The binder covers a mostly helical surface of a DUF5333 domain-containing protein from Rhodobacterales. Methionines, other nonpolar side chains and small polar residues make up much of this patch, with several charged groups alongside. The binder is a 66-residue minibinder that lays its second and third helices against it.

Target sequence: MTSTLMTSARMSLAALLLGAPAYATTLADDAVVFDSMVQSVVVTEVVGGCPAISVNQRRMNRLTKKMMKQISRSGYSTGQIMLLRDEAYLARIAVAADEFYRANGVVEKNESALCALGKSEIAGRTPIGKLLQE

Starting binder: MTPEEADEKVKELHKKIDKSKLSEEMKELLKELIDEVAEELKKHGSKSSNRFFRALSLQIHGIPFQ

Co-folded model of the target and the binder:
Amino acid sequence: MTSTLMTSARMSLAALLLGAPAYATTLADDAVVFDSMVQSVVVTEVVGGCPAISVNQRRMNRLTKKMMKQISRSGYSTGQIMLLRDEAYLARIAVAADEFYRANGVVEKNESALCALGKSEIAGRTPIGKLLQE
Amino acid sequence: MTPEEADEKVKELHKKIDKSKLSEEMKELLKELIDEVAEELKKHGSKSSNRFFRALSLQIHGIPFQ
């Protein structure tokens, strides 16, 4: 039967050969990169708004190294990496950061709220808290 | 952030990247990314672009110095 080809076999075979259409792995869908950037946004804003809290530079270096290793290992093209400056992608990061603040009771990002958030994260040894220090 | 402030920050970040232990390919990629994000920030001034640029700057300062 020649063609297995004739029908669904064509589409199924193509999907199997390409291996990835259902797993369309782009930088925009990379959770390691996305989570790193969300965490970095929150860390940046907490330390910018709370004088008592600073970056744990050693842990931040590890986060950065993890992200760069993920990008290198995944083989993303230059075009895929340039999606990081795309406004739609940046908005997704901003939404995730703002959802994080809401989930932690931060309504207004003033000094009092950011300091309380940062101290709670440090005490809880959360992923973000590990990136901060008093 | 004014366009002039963004341009100065970009220059600082380029120097940091150039002194890093990253491969030449990754250095060029990051410099291109910074340039494009800074252009987006200067063009639109969006809150999202500003937040991303500051976060990216923080991560670049974490890259090991050569």

The structures here are computed, and the effect of every mutation is inferred from those predictions, not measured. Mutations are always in the binder, and each variant is built on, and compared with, the best design so far.

What does E36Q/L58Y do to the starting design? The variant ranks worse. In the binder's second helix, Gln36 trades a salt bridge with the target's Arg85 for a hydrogen bond. In the third, Leu58 nestles against the target's Val43, Thr44, Val55 and Met60, whereas tyrosine keeps only Thr44 and Val55. A flat ring may fit this spot poorly, though either mutation could be responsible.

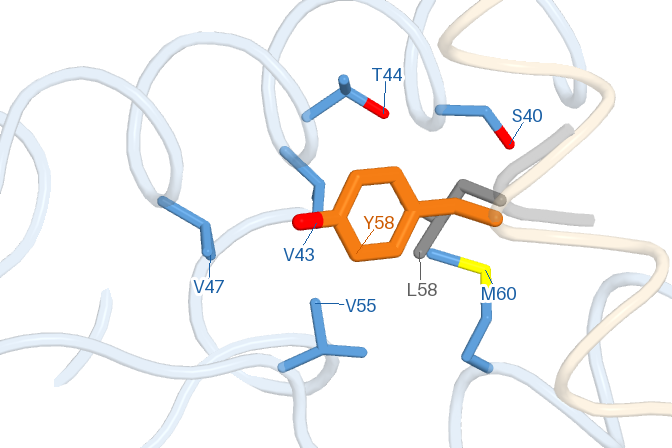
L58Y near the target's Val43, Thr44, Val55 and Met60, with the old side chain in gray, the new one in orange and target residues in blue. The close-ups each come from a single predicted structure, whose polar contacts are dashed; the text goes by what most predictions agree on, which may be fewer bonds.

How does E36Q fare when paired with S46E? It is predicted to bind worse. The salt bridge to the target's Arg85 again becomes a hydrogen bond, and the binder's new Glu46, in a loop, puts a negative charge close to the target's Glu87. Weaker attraction and added repulsion are both plausible causes.

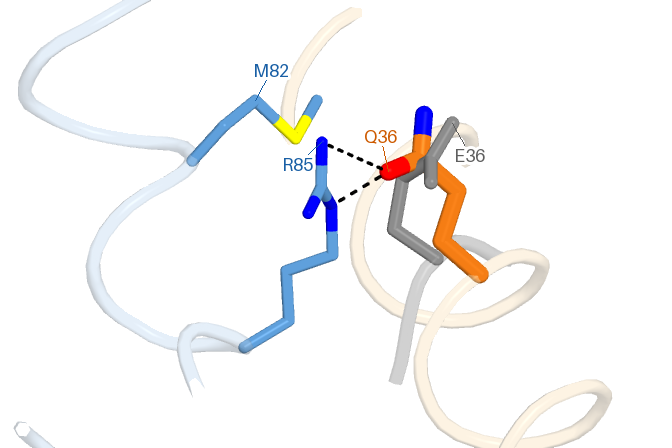
E36Q beside the target's Met82 and Arg85.

What about F52Y/R54E, both in the third helix? This is a predicted gain, and both mutations are carried forward. The binder's Tyr52 keeps phenylalanine's contacts with the target's Met37, Leu84, Leu90 and Ile93, reaches Tyr89, and hydrogen-bonds to the backbone of Leu84. Tyrosine can offer that combination because it adds a hydroxyl to the same ring. The binder's Glu54 also rests on the target's Thr44, which arginine only grazed, so the credit cannot be divided.

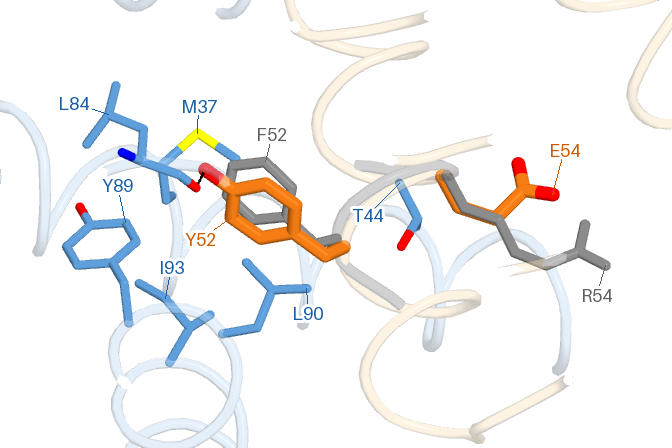
F52Y and R54E with the target's Met37, Thr44, Leu84, Tyr89, Leu90 and Ile93.

What happens with E32Q/Q59L? The variant is predicted to bind more tightly and becomes the best design so far. The binder's residue 32 lies against the target's Met82 either way. At position 59, leucine gives up glutamine's side-chain hydrogen bonds to the target's Ser40 and Thr64 but packs among Met37, Ser40, Met60 and Met67. A nonpolar side chain plausibly suits all those methionines better than an amide. The binder's Ala55 also gains a backbone hydrogen bond to the target's Ser40.

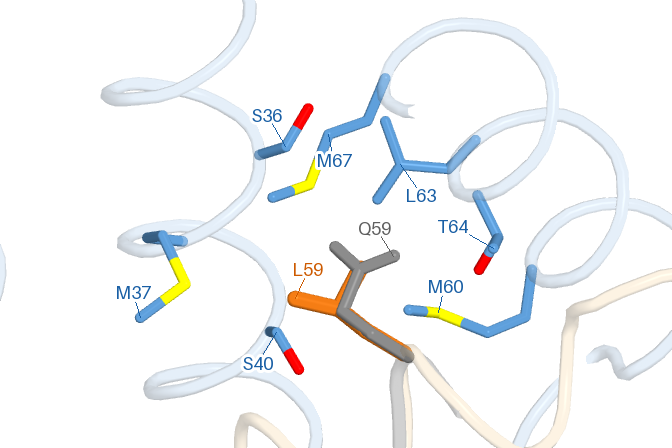
Q59L among the target's Met37, Ser40, Met60, Thr64 and Met67.

How does the second helix take E25Y/L29K? The pair underperforms in silico. The binder's Tyr25 makes new hydrogen bonds to the target's Tyr76 backbone and Thr78, and touches Ile81. Lys29, however, brings a charge to where the binder's leucine lay on the target's Thr78, Ile81 and Met82, and it loses Met82. A charge on this largely nonpolar patch may cost more than the hydrogen bonds return.

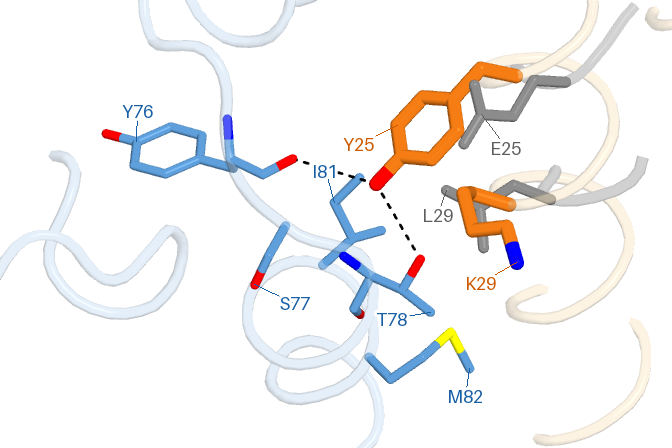
L29K and E25Y near the target's Tyr76, Thr78, Ile81 and Met82.

And L33N/E36R, a little farther along? The predicted loss is large. The binder's Leu33 sits against the target's Met82, Leu84 and Arg85, while a small, polar asparagine hardly reaches the surface. The binder's Arg36 also replaces the salt bridge to the target's Arg85 with two neighboring positive charges. Lost packing and repulsion probably add up.

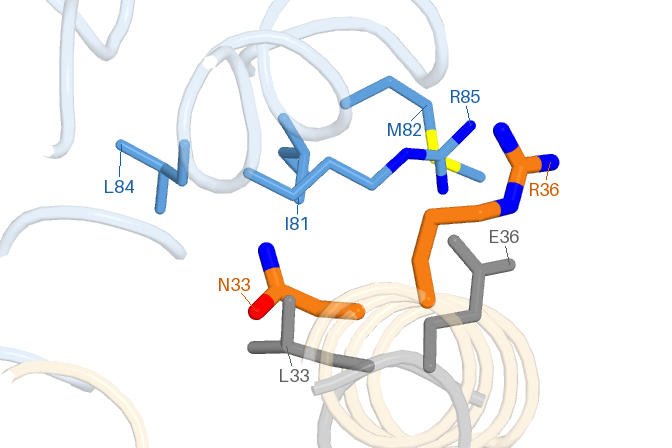
L33N and E36R facing the target's Ile81, Met82, Leu84 and Arg85.

What comes of two new leucines, E36L/R51L? The ranking hardly moves, and neither is kept. The binder loses its salt bridges from Glu36 to the target's Arg85 and from Arg51 to the target's Glu45 and Asp98. Both leucines still make contact, one with the target's Arg85 and the other with Val41, Thr44 and Glu45, and a like-charge encounter with the target's Lys109 disappears. Packing and relieved repulsion may compensate, so these salt bridges look replaceable.

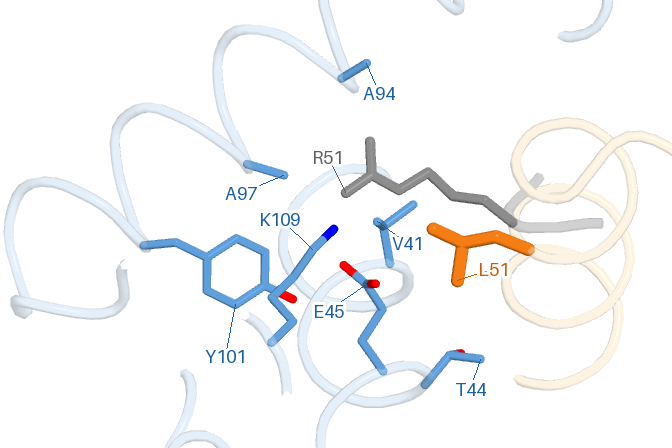
R51L with the target's Val41, Thr44, Glu45 and Lys109.

Where does E25K/L56F land? It ranks about the same and is set aside. The binder's residue 25 only skims the target's Thr78 with either charge. Its Phe56 keeps leucine's contact with the target's Met37 and extends to Leu84, so there is room for a ring, but the extra contact brings no evident benefit.

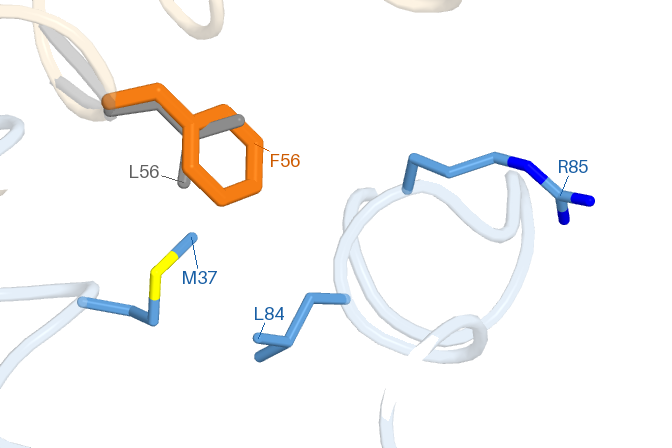
L56F near the target's Met37, Leu84 and Arg85.

What is the effect of L29M/Y52R/L59I? This variant is predicted to bind far more weakly. The binder's Met29 loses the target's Met82, while its Arg52 stays on the target's Leu90 and gains a salt bridge to Glu87. The binder's Ile59 loses the target's Met37 and Met60, and the backbone hydrogen bond from binder Ala55 to target Ser40 goes too. Isoleucine branches closer to the backbone than leucine and may not reach as well, though losing the ring at 52 could also matter.

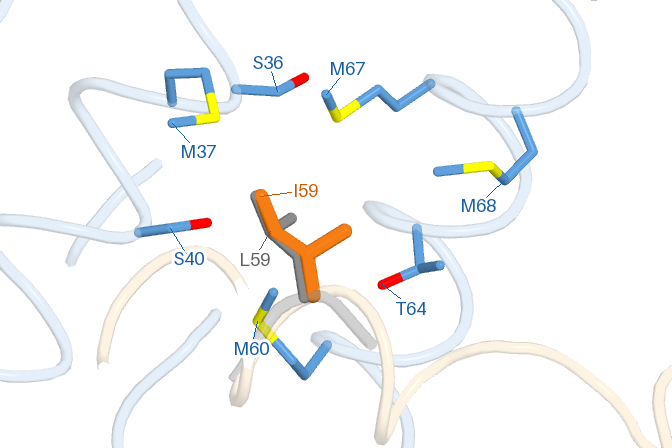
L59I among the target's Met37, Ser40, Met60, Thr64 and Met67.

How does E36D/A55P/L58A compare? It ranks far worse. The binder's Asp36 preserves the salt bridge to the target's Arg85, and its Pro55 keeps alanine's contacts with the target's Ser40 and Val41 while adding Thr44. Alanine at 58, though, is too short to replace leucine against the target's Val43, Thr44, Val55 and Met60. That gap is a likely cause, as is proline's tendency to strain a helix.

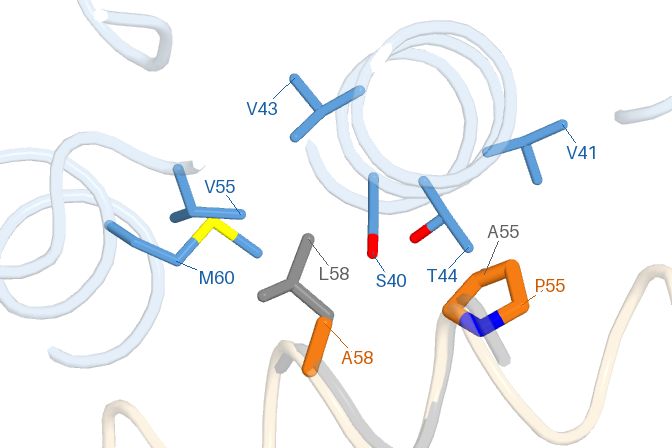
L58A and A55P beside the target's Ser40, Val41, Val43, Thr44, Val55 and Met60.

What does L29I/E40R/H61E bring? It outperforms the best design so far in silico, and all three mutations are kept. The binder's Ile29 holds the target's Thr78 and Ile81 but lets go of Met82, while its Met26 picks up the target's Ile81. The binder's Arg40 only brushes the target's Arg85, Glu87 and Leu90, and its residue 61 remains on the fringe. These contacts do not clearly explain the gain.

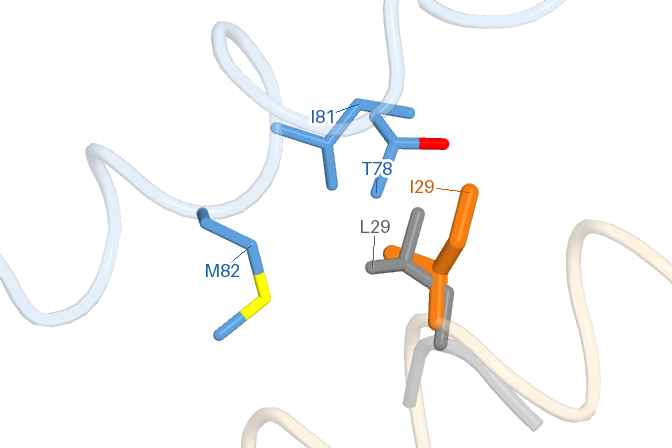
L29I with the target's Thr78, Ile81 and Met82.

What does E36R/I63V do on this new background? It is predicted to bind worse. The binder's loop residue 63 is at the margin of the target's Thr64 before and after. Its Arg36 gains contact with the target's Met82 but sets a positive charge beside Arg85, which makes repulsion the likelier explanation.

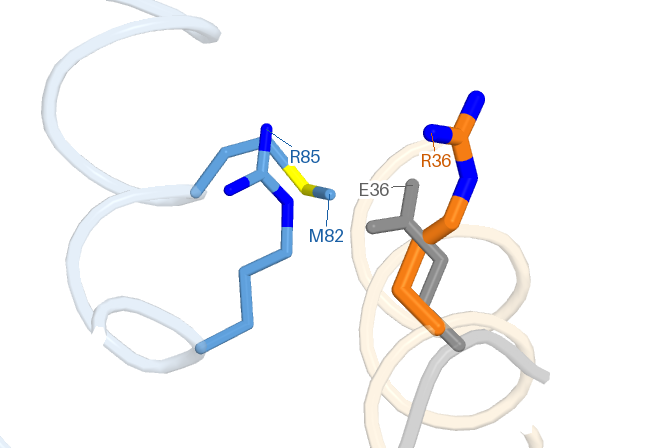
E36R next to the target's Met82 and Arg85.

What about E25L/V37E in the second helix? The result is a predicted loss. The binder's Leu25 is as peripheral as the glutamate it replaces. Its Val37 leaned on the target's Arg85, and although a glutamate might be expected to pair with that arginine, Glu37 makes no lasting contact. Opposite charges help only if the geometry brings them together.

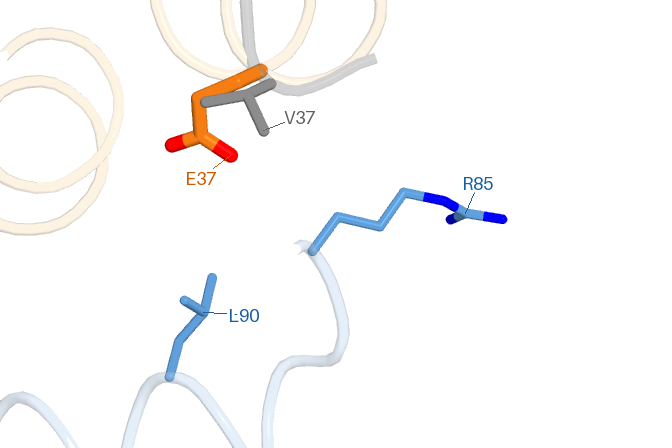
V37E near the target's Arg85 and Leu90.

How does L13A/L33I turn out? It ranks level with the best design so far, which stands. Position 13, in the binder's first helix, is away from the target. The binder's Ile33 keeps leucine's contacts with the target's Met82, Leu84 and Arg85 and adds Ile81, suggesting that either medium-sized aliphatic side chain serves here.

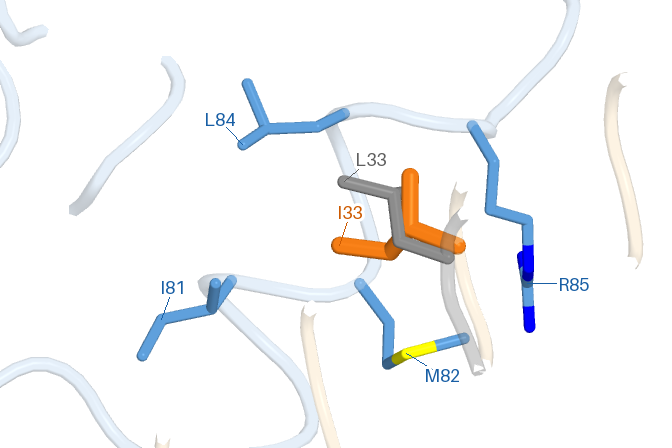
L33I against the target's Ile81, Met82, Leu84 and Arg85.

And I29N/L33Y/E61T? This one underperforms badly in silico. The binder's Asn29 gains a hydrogen bond to the target's Thr78, its Tyr33 touches the same residues isoleucine did, and its Thr61 makes no steady contact. Nearby, though, the binder's Leu22 and Met26 slip off the target's Met68, and its Val37 leaves the target's Arg85. The bulky ring may shift the second helix, and a polar amide may be a poor partner for the target's Ile81.

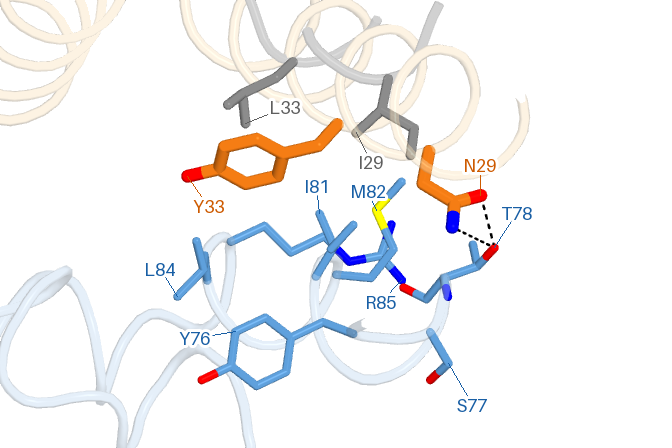
L33Y and I29N with the target's Thr78, Ile81, Met82, Leu84 and Arg85.

What happens when L22F accompanies E36R? The variant is predicted to bind more weakly. In the loop before the binder's second helix, Phe22 rests on the target's Met68 just as leucine did. The binder's Arg36 again faces the target's Arg85. Every variant with this arginine has ranked lower, whatever its partner, which points to charge repulsion.

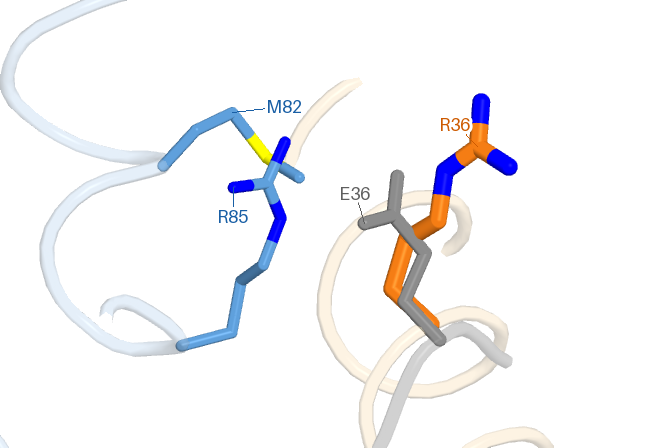
E36R alongside the target's Met82 and Arg85.

How does L33I behave with A55G? The prediction is essentially unchanged, and the pair is not adopted. The binder's Ile33 again adds the target's Ile81. Its Gly55 loses alanine's packing against the target's Ser40 and Val41 but retains the backbone hydrogen bond to Ser40. Alanine's methyl group may contribute little, or the two changes may offset each other.

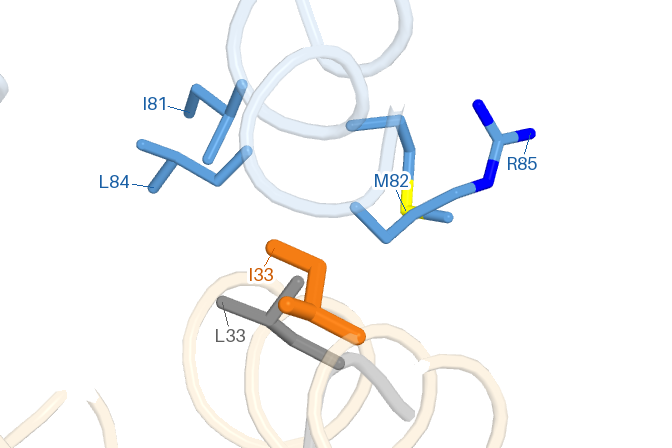
L33I near the target's Ile81, Met82, Leu84 and Arg85.

What does E36D/Q66L do? It ranks about the same and is not kept. The binder's Asp36 maintains the salt bridge to the target's Arg85. At the binder's tail, Leu66 settles on the target's Thr64, Lys65 and Met68, where glutamine made no lasting contact, yet there is no net gain. Aspartate's tolerance here suggests that the large loss with E36D/A55P/L58A came from the other two mutations.

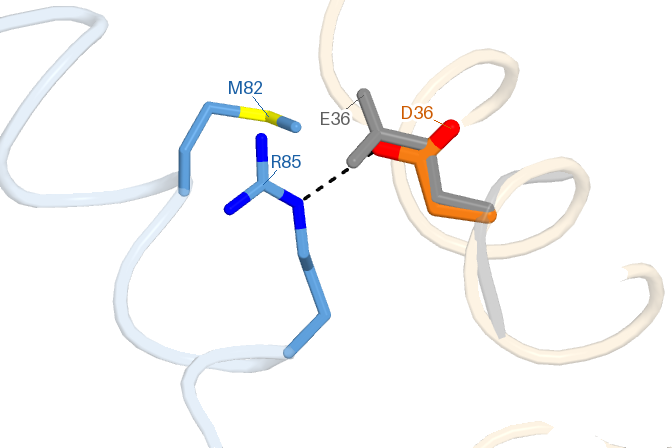
E36D facing the target's Met82 and Arg85.

The best design overall combines F52Y/R54E, E32Q/Q59L and L29I/E40R/H61E. It ranks far better than the start, and its interface is predicted with confidence.

Final binder: MTPEEADEKVKELHKKIDKSKLSEEMKEILKQLIDEVAERLKKHGSKSSNRYFEALSLLIEGIPFQ

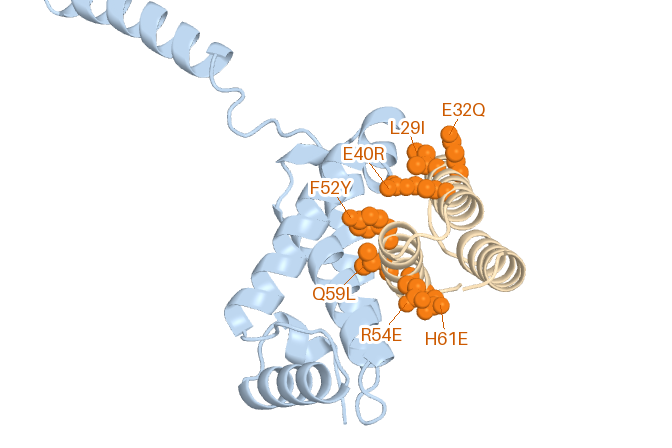
The final complex, with the target in pale blue, the binder in pale orange and side chains that differ from the start as orange spheres.

For this target, the predictions favor well-fitted nonpolar side chains on both contacting helices, although mutations came in groups and individual preferences remain inferences. On the binder's third helix, they favor Leu58 against the target's Val43, Thr44, Val55 and Met60, and Leu59 among the target's Met37, Met60 and Met67. Binder position 55 appears to suit a small residue whose backbone bonds to the target's Ser40. Tyrosine suits binder position 52, where in the final model it packs against the target's Leu90 and hydrogen-bonds to that residue's backbone.

On the second helix, the predictions favor isoleucine or leucine at binder positions 29 and 33, covering the target's surface from Thr78 to Arg85, with the binder's Leu22 and Met26 on the target's Met68. Beside the target's Arg85, they favor valine at binder position 37 and an acid at 36, though leucine at 36 was tolerated in one pairing.

The binder changes to avoid, judging by the predicted losses, are arginine at 36, polar residues at 29 or 33, tyrosine at 33 or 58, and glutamate at 37. Proline at 55, alanine at 58, arginine at 52 and isoleucine at 59 are also suspect. Extra hydrogen bonds or contacts at the rim did not by themselves signal a predicted gain, so preserving the central packing comes first.